# Mutating a minibinder against the antirestriction protein ArdA

The surface covered by this binder is built from helices and the loops beside them. It mixes hydrophobic side chains with tyrosines, many acidic residues and the occasional arginine. It belongs to the antirestriction protein ArdA from a Rhodocyclaceae bacterium, and the sequence used may represent just one domain.

Target sequence: MKGDTEIDNSADTIDSRDIIDRIEYLRNEEGGDQFTDEEAAELAALTALAEEAEGYCDDWQYGATLIRESYFEDYAQEMASDIGAINNDYGWPLNCIDWEQAARELKQDYTSFDFDGVTYYGR

Starting minibinder, 70 residues: GLSREERILRKIEKVDAMWDRVEAKRRAAANAPDAGGLVGLIRIYQYERDLDQLRRVRRELEEELAEVRA

Folding the sequences together gives this model.
């Protein structure tokens, strides 16, 4: 059950614990009759990602969140909602916030990583 | 090699070192000129969540240590 779900670069966010579990699962299946070329490519990509990211994400072993570049702005809005700075149905002036600028400022705490040609951010 | 108890104690030391680093970052974010702005508040919130996670991890390791010593 743990790690039996494929991880690719289409997800908006990826939990590092899921990556760790998937790598372990694939390593246990490696060399078996049912181990595919697609699984080998996935293992290689996830291993490369993990080796780079664990050096920059202090919480890698305990649950770091990798955020797809295309989703980072939405992620910032989710966090603003979590702290009560905005709500789901906000109007003027909150709908005038420059989220491109806010996301750019927040990204200063993040490091970018490549996952099969797609940029993800972790901290 | 290290005993299971010694390995757990080393993990606790690593968690405590991580705690110190994250707490220093939280204090720096709280003292920054932008601490009261939207992005500053998000930054502080993220560090607080990180510290909460480390506290949970440390508690789990302490429980493992108690089991080994029992």
């Amino acid at each position: 059950m743990k790690g039996d779900t494929e991880i690719d670069n289409s997800a908006d966010t990826i939990d590092s614990r899921d990556i760790i579990d998937r790598i372990e699962y694939l390593r246990n299946e490696e060399g078996g009759d049912q181990f595919t070329d697609e699984e080998a490519a996935e293992l290689a990509a996830l291993t490369a990602l993990a080796e780079e990211a664990e050096g920059y994400c202090d919480d890698w072993q305990y649950g770091a969140t990798l955020i797809r570049e295309s989703y980072f702005e939405d992620y910032a809005q989710e966090m603003a909602s979590d702290i009560g700075a905005i709500n789901n149905d906000y109007g003027w002036p909150l709908n005038c916030i420059d989220w491109e600028q806010a996301a750019r400022e927040l990204k200063q705490d993040y490091t970018s990583f490549d996952f099969d040609g797609v940029t993800y951010y972790g901290r | 090699g290290l005993s299971r108890e010694e390995r757990i104690l080393r993990k606790i030391e690593k968690v405590d070192a991580m705690w110190d680093r994250v707490e220093a970052k939280r204090r720096a974010a709280a003292n920054a000129p932008d601490a009261g702005g939207l992005v500053g508040l998000i930054r502080i919130y993220q560090y607080e969540r990180d510290l909460d996670q480390l506290r949970r991890v440390r508690r789990e390791l302490e429980e493992e240590l108690a089991e080994v010593r029992a």

All structures and effects described here were predicted, and none rests on a binding measurement. Every mutation was made in the binder, and each mutant was built from, and compared with, the best design so far.

## 1. Val39 and Tyr45

With serine in place of Val39 and leucine in place of Tyr45, computed binding went down sharply. Both positions lay on the binder's second helix, where Val39 had rested against the target's Ala102, Glu105 and Leu106, and Tyr45 against its Asp82 and Ile83. The mutant could not be placed reliably on the target. Shrinking both side chains probably removed useful packing, though their effects could not be separated.

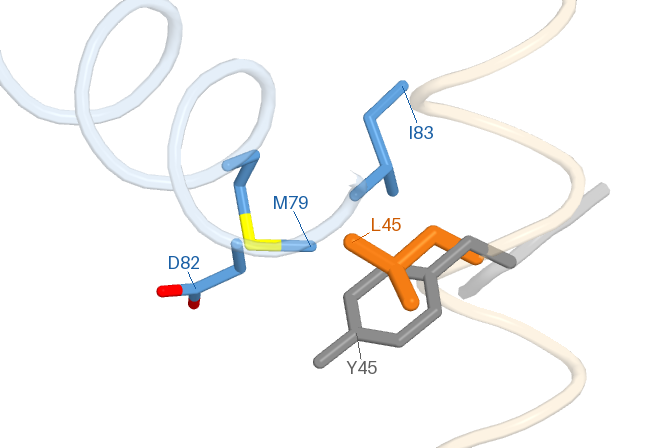
Leucine in place of Tyr45, with the old side chain in gray, the new one in orange and target residues Met79, Asp82 and Ile83 in blue. Throughout, dashed lines are the polar contacts of just the one model drawn; only those that persist from model to model count as bonds in the text.

## 2. Ser3

Threonine in place of Ser3 left predicted binding essentially unchanged. Neither side chain made lasting contact with ArdA from this loop near the binder's N-terminus, and the starting design was retained.

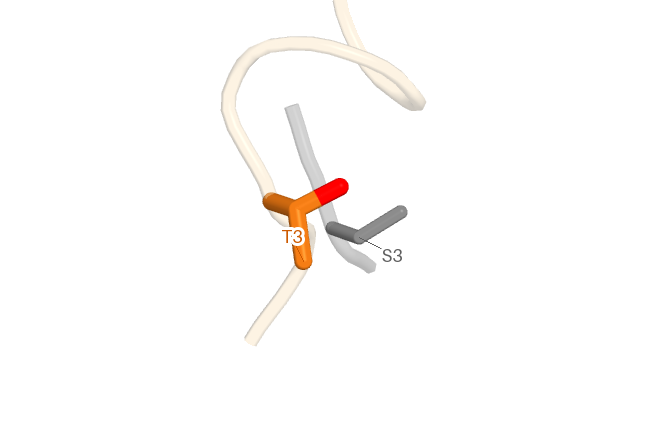
Threonine in place of Ser3, with no target residue near enough to draw.

## 3. Val15, Leu38 and Ile42

This mutant combined methionine in place of Val15, isoleucine in place of Leu38 and serine in place of Ile42. Predicted binding was greatly reduced, and no dependable complex emerged. On the first helix, Val15 had only grazed target Tyr62. On the second, Leu38 had met the target's Ile97 and Trp99, while Ile42 had nestled among its Met79, Ala80 and Leu106. A small polar serine seems poorly suited to that greasy patch, although the other mutations may have contributed.

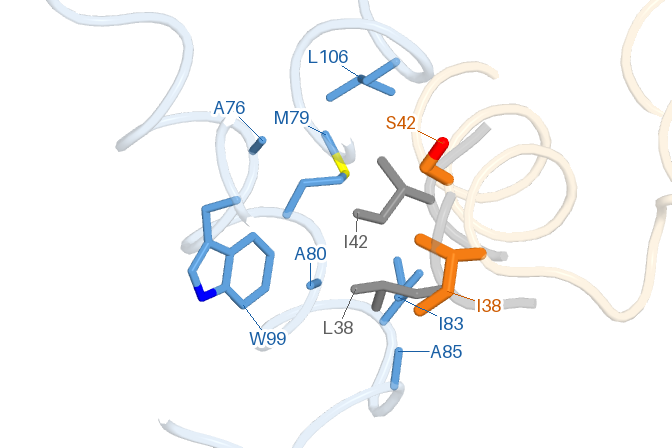
Serine in place of Ile42 and isoleucine in place of Leu38, with target residues including Met79, Ala80, Trp99 and Leu106.

## 4. Arg49

Leucine in place of Arg49 improved predicted binding, making this the best design so far. Neither residue at this second-helix position touched the target consistently, so direct contacts do not explain the gain.

Elsewhere, binder Tyr45 gained packing against target Met79, and binder Leu54 against target Tyr62. Meanwhile, the binder's Arg21, Leu38 and Gln46 lost their respective contacts with the target's Asp58, Ile97 and Met79.

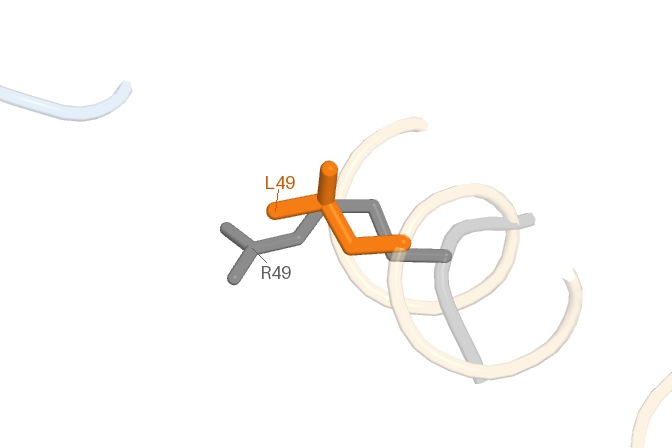
Leucine in place of Arg49, with no target residue within drawing distance.

## 5. Leu38, Arg43 and Tyr45

Alanine in place of Leu38, leucine in place of Arg43 and proline in place of Tyr45 sent computed binding far down. Leu38 had leaned on target Trp99, and Arg43 had formed a salt bridge with target Asp109. Tyr45 had covered the target's Met79 and Ile83 while hydrogen-bonding to its Asp82. How the mutant would sit was uncertain. Lost packing, lost charge and proline's tendency to disrupt helices were all plausible causes.

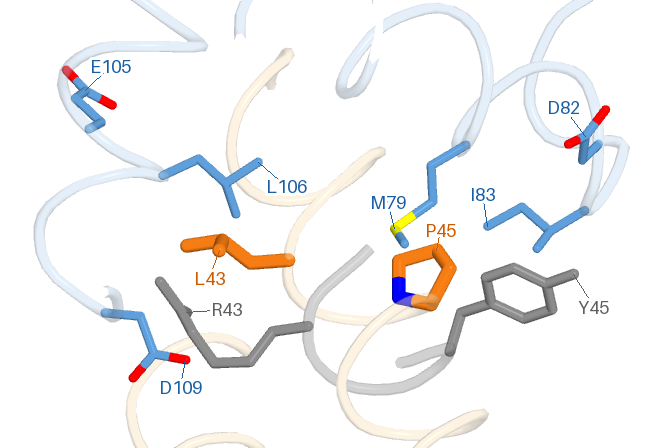
Proline in place of Tyr45 and leucine in place of Arg43, near target residues including Met79, Asp82, Ile83 and Asp109.

## 6. Leu38, Val39 and Tyr47

With tryptophan in place of Leu38, glutamine in place of Val39 and asparagine in place of Tyr47, the modelled interface deteriorated severely. The tryptophan met the target's Ala80 and Ala102 instead of Trp99. The glutamine hydrogen-bonded to the backbone of target Glu105 but lacked valine's packing against Ala102 and Leu106. Position 47 only brushed target Arg123 either way.

Binder Ile42 also shifted from the target's Ala80 and Leu106 toward Ile83, suggesting that the larger side chains disturbed a close hydrophobic fit.

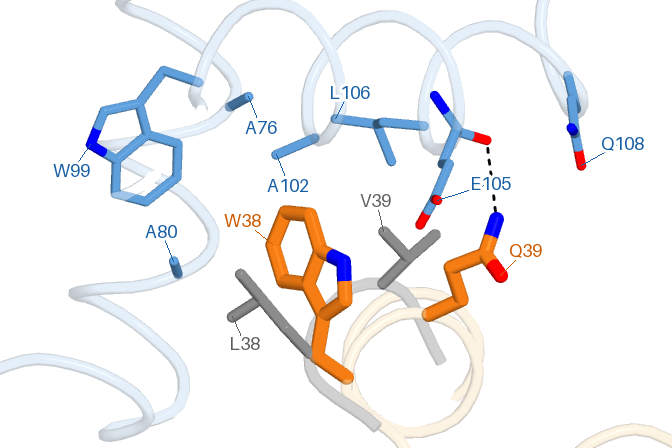
Tryptophan in place of Leu38 and glutamine in place of Val39, with target residues including Ala80, Trp99, Ala102 and Glu105.

## 7. Leu41, Gln46 and Leu54

Next came phenylalanine in place of Leu41, lysine in place of Gln46 and valine in place of Leu54. Computed binding fell steeply, leaving no trustworthy arrangement to inspect. Leu41 had skimmed target Ile83, and Leu54 had rested on target Tyr62. Gln46 had hydrogen-bonded to the target's Tyr110 and lain against its Arg123. Lysine may have been repelled by that arginine, but it was not tested alone.

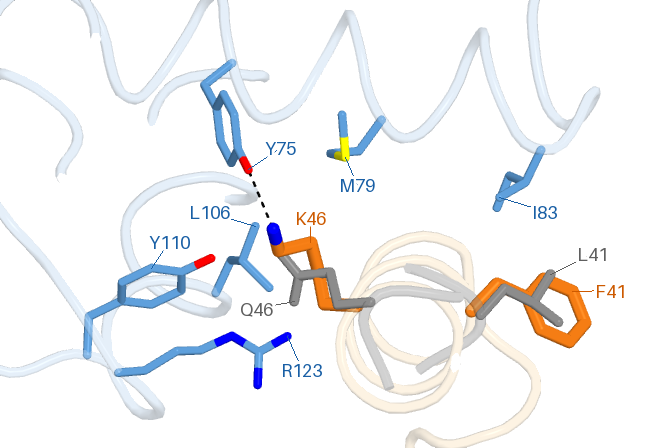
Lysine in place of Gln46 and phenylalanine in place of Leu41, with target residues including Ile83, Tyr110 and Arg123.

## 8. Asp50

Leucine in place of Asp50 greatly reduced predicted binding. From the second helix, the aspartate had formed a salt bridge with target Arg123 while sitting near the like charge of target Asp59. Leucine packed against Asp59 but gave up the bridge, and binder Tyr45 lost its hydrogen bond to target Asp82. The attraction to Arg123 apparently mattered more than relief from the nearby repulsion.

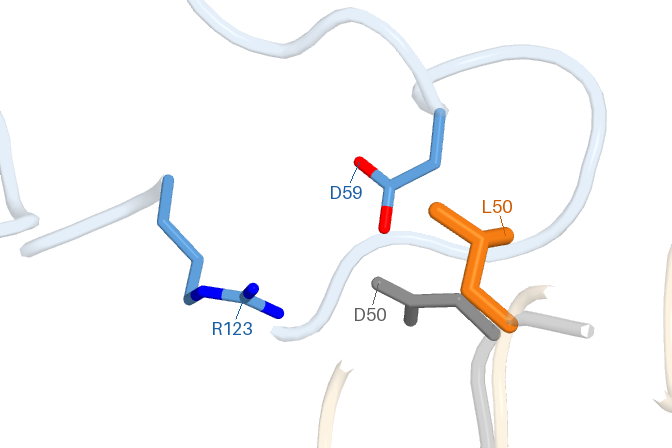
Leucine in place of Asp50, beside target Asp59 and Arg123.

## 9. Leu54

With phenylalanine in place of Leu54, computed binding went down. The ring kept leucine's contact with target Tyr62 and also reached target Asp59. Some packing appeared elsewhere, but binder Met18 parted from target Asp58, and binder Tyr45 lost its hydrogen bond to target Asp82. A bulky nonpolar ring may be an awkward neighbour for an aspartate, which prefers water or a polar partner.

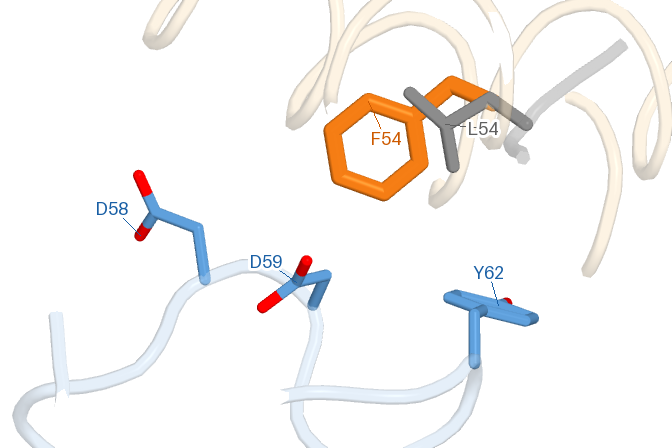
Phenylalanine in place of Leu54, with target Asp58, Asp59 and Tyr62.

## 10. Asp34 and Gln46

Glycine in place of Asp34 and glutamate in place of Gln46 improved the modelled interface, and both joined Leu49 in the best design so far. Position 34, in a loop, had no persistent target contact before or after. Glu46 preserved glutamine's contacts with the target's Tyr110 and Arg123, adding a hydrogen bond to its Tyr75 and a salt bridge with Arg123. Binder Arg43 also regained a hydrogen bond to the backbone of target Glu105.

A carboxylate suits a site lined with tyrosine hydroxyls and an arginine. That offers a plausible explanation, although the glycine may also have helped.

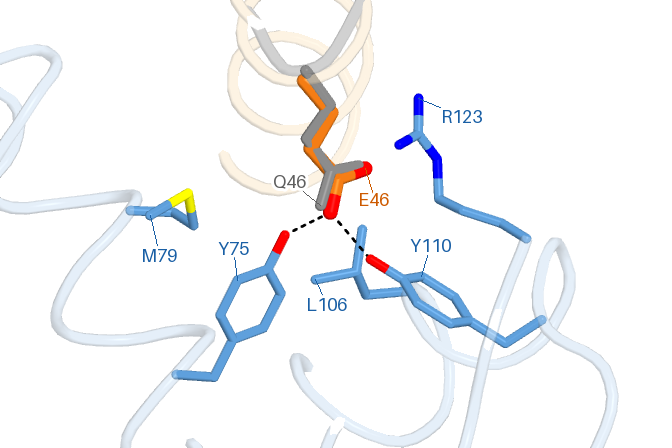
Glutamate in place of Gln46, among target Tyr75, Met79, Leu106, Tyr110 and Arg123.

## 11. Leu54

Phenylalanine in place of Leu54, now tried in the updated design, reduced predicted binding again. As before, it touched target Asp59 as well as Tyr62. This time no contacts were lost elsewhere, which points toward a poor local fit for the ring itself.

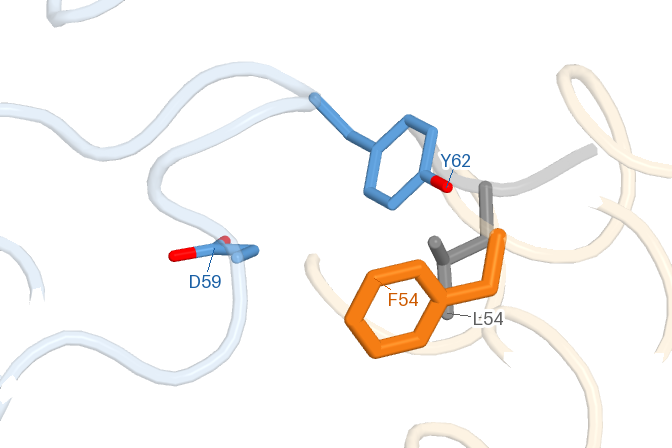
Phenylalanine in place of Leu54, next to target Asp59 and Tyr62.

## 12. Glu46

With arginine in place of Glu46, computed binding dropped sharply. Arginine still hydrogen-bonded to target Tyr75, and it added packing against target Met79 and a backbone hydrogen bond with target Arg123. However, the bond to target Tyr110 vanished, and the salt bridge with Arg123 gave way to neighbouring positive charges. This lone mutation suggests that charge matters greatly here.

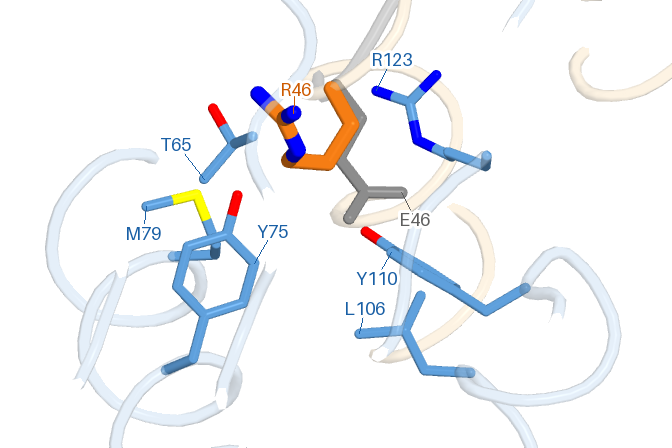
Arginine in place of Glu46, with target residues including Tyr75, Met79, Tyr110 and Arg123.

## 13. Arg43 and Gln53

Tyrosine in place of Arg43 and methionine in place of Gln53 made the modelled interface deteriorate badly. Tyrosine hydrogen-bonded to the target backbone at Glu105 and Leu106 but could not replace the salt bridge with Asp109. Methionine lay against the target's Asp59 and Tyr62, giving up glutamine's hydrogen bond to the Tyr62 backbone. Either polar loss could have been costly, and binder Val39 also slipped off target Ala102.

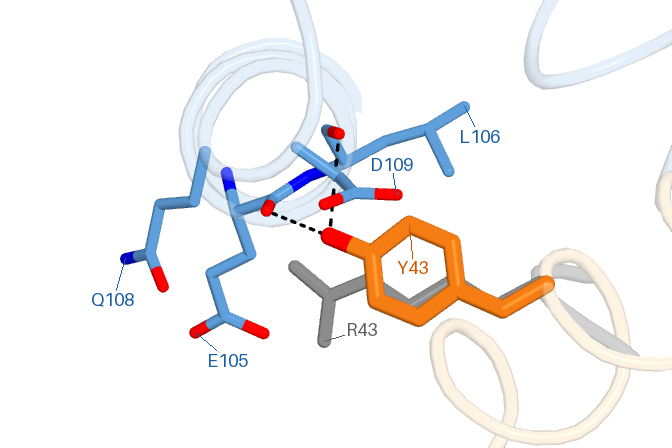
Tyrosine in place of Arg43, with target Glu105, Leu106, Gln108 and Asp109.

## 14. Leu41 and Gln53

For alanine in place of Leu41 and leucine in place of Gln53, predicted binding was reduced. Position 41 remained at the fringe of target Ile83. Leu53 settled against the target's Tyr62 and Gly63 but, like methionine, lacked the hydrogen bond to the Tyr62 backbone. Both results hint that this bond was useful, though neither mutant isolated it.

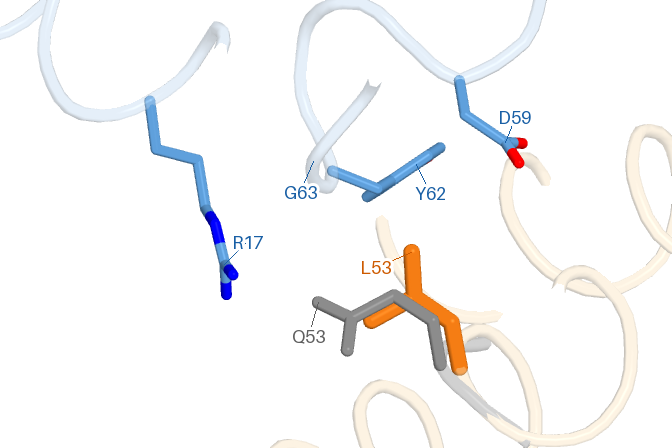
Leucine in place of Gln53, with target Arg17, Asp59, Tyr62 and Gly63.

## 15. Arg43 and Glu46

This mutant carried phenylalanine in place of Arg43 and glycine in place of Glu46. Computed binding plunged, and the binder's position could not be predicted with confidence. The mutations removed the side chains that had formed salt bridges with the target's Asp109 and Arg123. Glycine also had no way to reach the target's Tyr75 and Tyr110, and it may have loosened the helix.

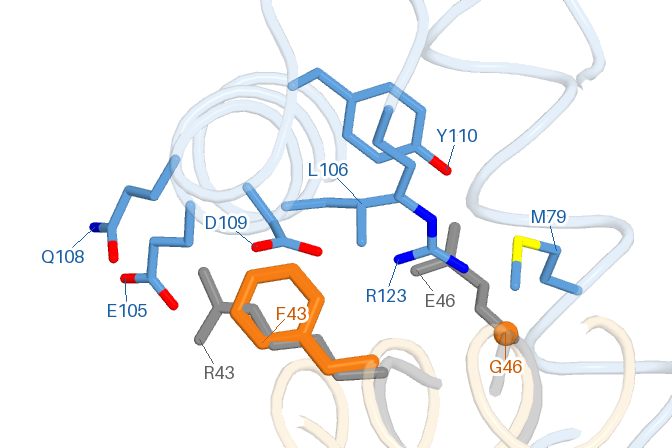
Phenylalanine in place of Arg43 and glycine in place of Glu46, with target residues including Asp109, Tyr110 and Arg123.

## 16. Lys14, Met18 and Arg21

The first helix received glutamate in place of Lys14, histidine in place of Met18 and lysine in place of Arg21. Computed binding went up, and all three mutations were carried forward. His18 kept methionine's packing against the target's Asp58 and Tyr62 and added a hydrogen bond to its Asp59. Position 14 still only grazed Tyr62, and position 21 had no regular partner before or after. A ring that can donate a hydrogen bond plausibly suits this acidic loop, but the gain belongs to the mutations as a group.

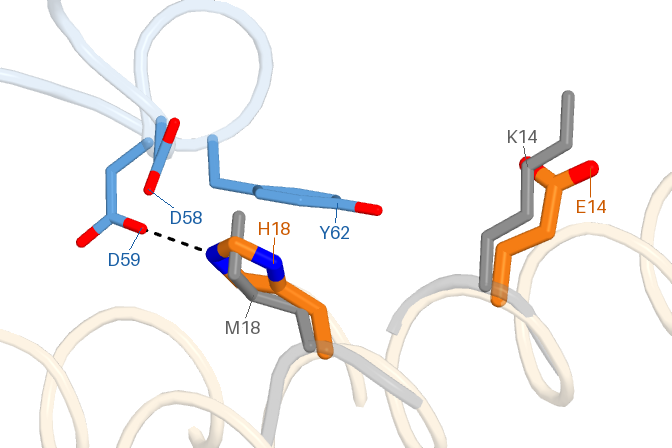
Histidine in place of Met18 and glutamate in place of Lys14, with target Asp58, Asp59 and Tyr62.

## 17. Val22, Ile42 and Glu46

With phenylalanine in place of Val22, leucine in place of Ile42 and aspartate in place of Glu46, the modelled interface deteriorated. Phe22 lay against the target's Asp58 and Asp59, a loop valine had scarcely reached. Leu42 added target Ile83 to isoleucine's partners, and Asp46 kept glutamate's hydrogen bonds and salt bridge.

Farther along the helix, however, binder Leu54 left target Tyr62, and binder Glu60 lost a salt bridge with target Arg17. The shorter acid or the reshaped hydrophobic side chains may have tilted the binder, trading distant contacts for local ones.

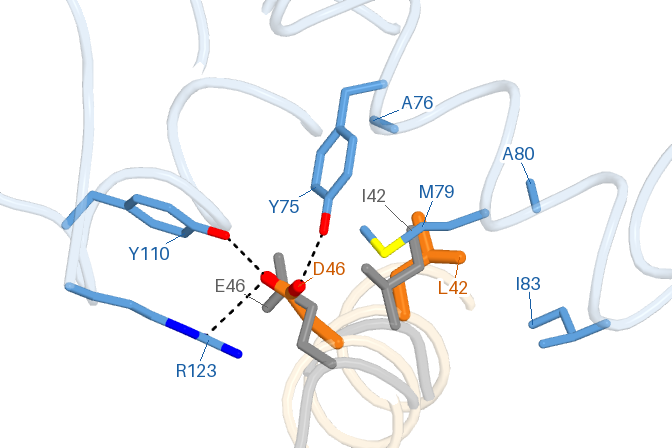
Aspartate in place of Glu46 and leucine in place of Ile42, with target residues including Tyr75, Met79, Ile83, Tyr110 and Arg123.

## 18. Glu62

Leucine in place of the binder's Glu62 made no appreciable difference to predicted binding. Neither side chain engaged the target steadily from this spot late in the second helix, and the mutation was not kept.

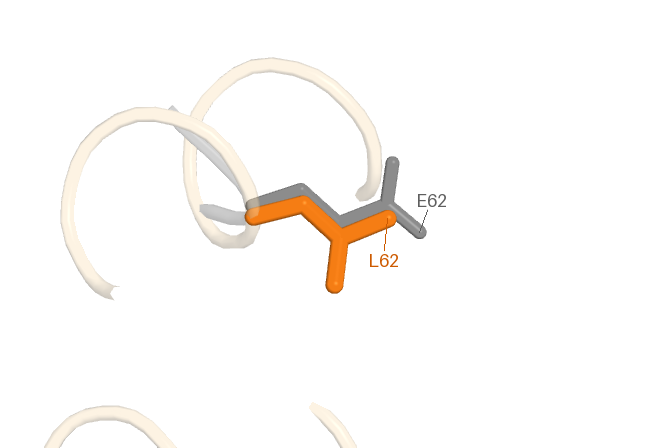
Leucine in place of Glu62, with no target residue close enough to show.

## What ArdA wants from a binder

The best design overall was mutant 16, with a confidently modelled interface and predicted binding far better than at the start. It carried the new residues Glu14, His18, Lys21, Gly34, Glu46 and Leu49.

Final sequence: GLSREERILRKIEEVDAHWDKVEAKRRAAANAPGAGGLVGLIRIYEYELDLDQLRRVRRELEEELAEVRA

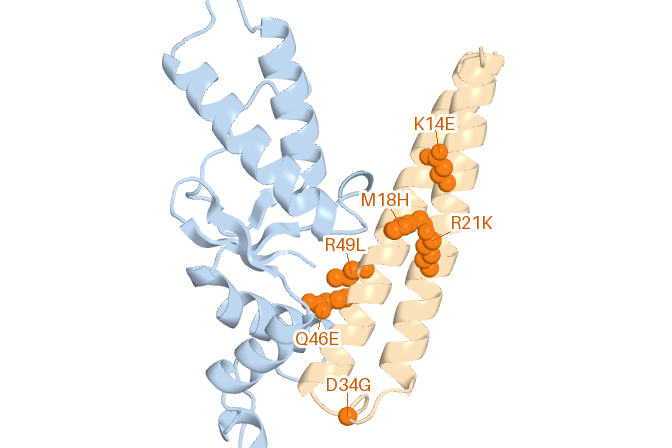
The whole final complex, with the target in pale blue, the binder in pale orange and side chains that differ from the start as orange spheres.

The predictions favor an interface carried mainly by the binder's second helix. Its early turns need closely fitting hydrophobic side chains: Leu38 against the target's Ile97 and Trp99, Val39 against its Ala102 and Leu106, and Ile42 among its Met79, Ala80 and Leu106. Binder Tyr45 supplies both a ring for target Met79 and Ile83 and a hydroxyl for target Asp82.

Beside that patch, the predictions favor matched charges, with Arg43 facing target Asp109, and Glu46 and Asp50 facing target Arg123. Glu46 also accepts hydrogen bonds from the target's Tyr75 and Tyr110. Single mutations support both acids, whereas the evidence for Arg43 and the hydrophobic patch comes from combined ones. Around target Tyr62, the favored arrangement has Gln53 bonding to the backbone, Leu54 and Val57 providing aliphatic packing, and His18 reaching target Asp59.

The changes to avoid, on these predictions, are a positive charge at binder position 46, swapping salt bridges or hydrogen bonds for nonpolar contact at 43, 50 or 53, and phenylalanine at 54. Polar, oversized or helix-breaking residues in the hydrophobic patch also appear risky.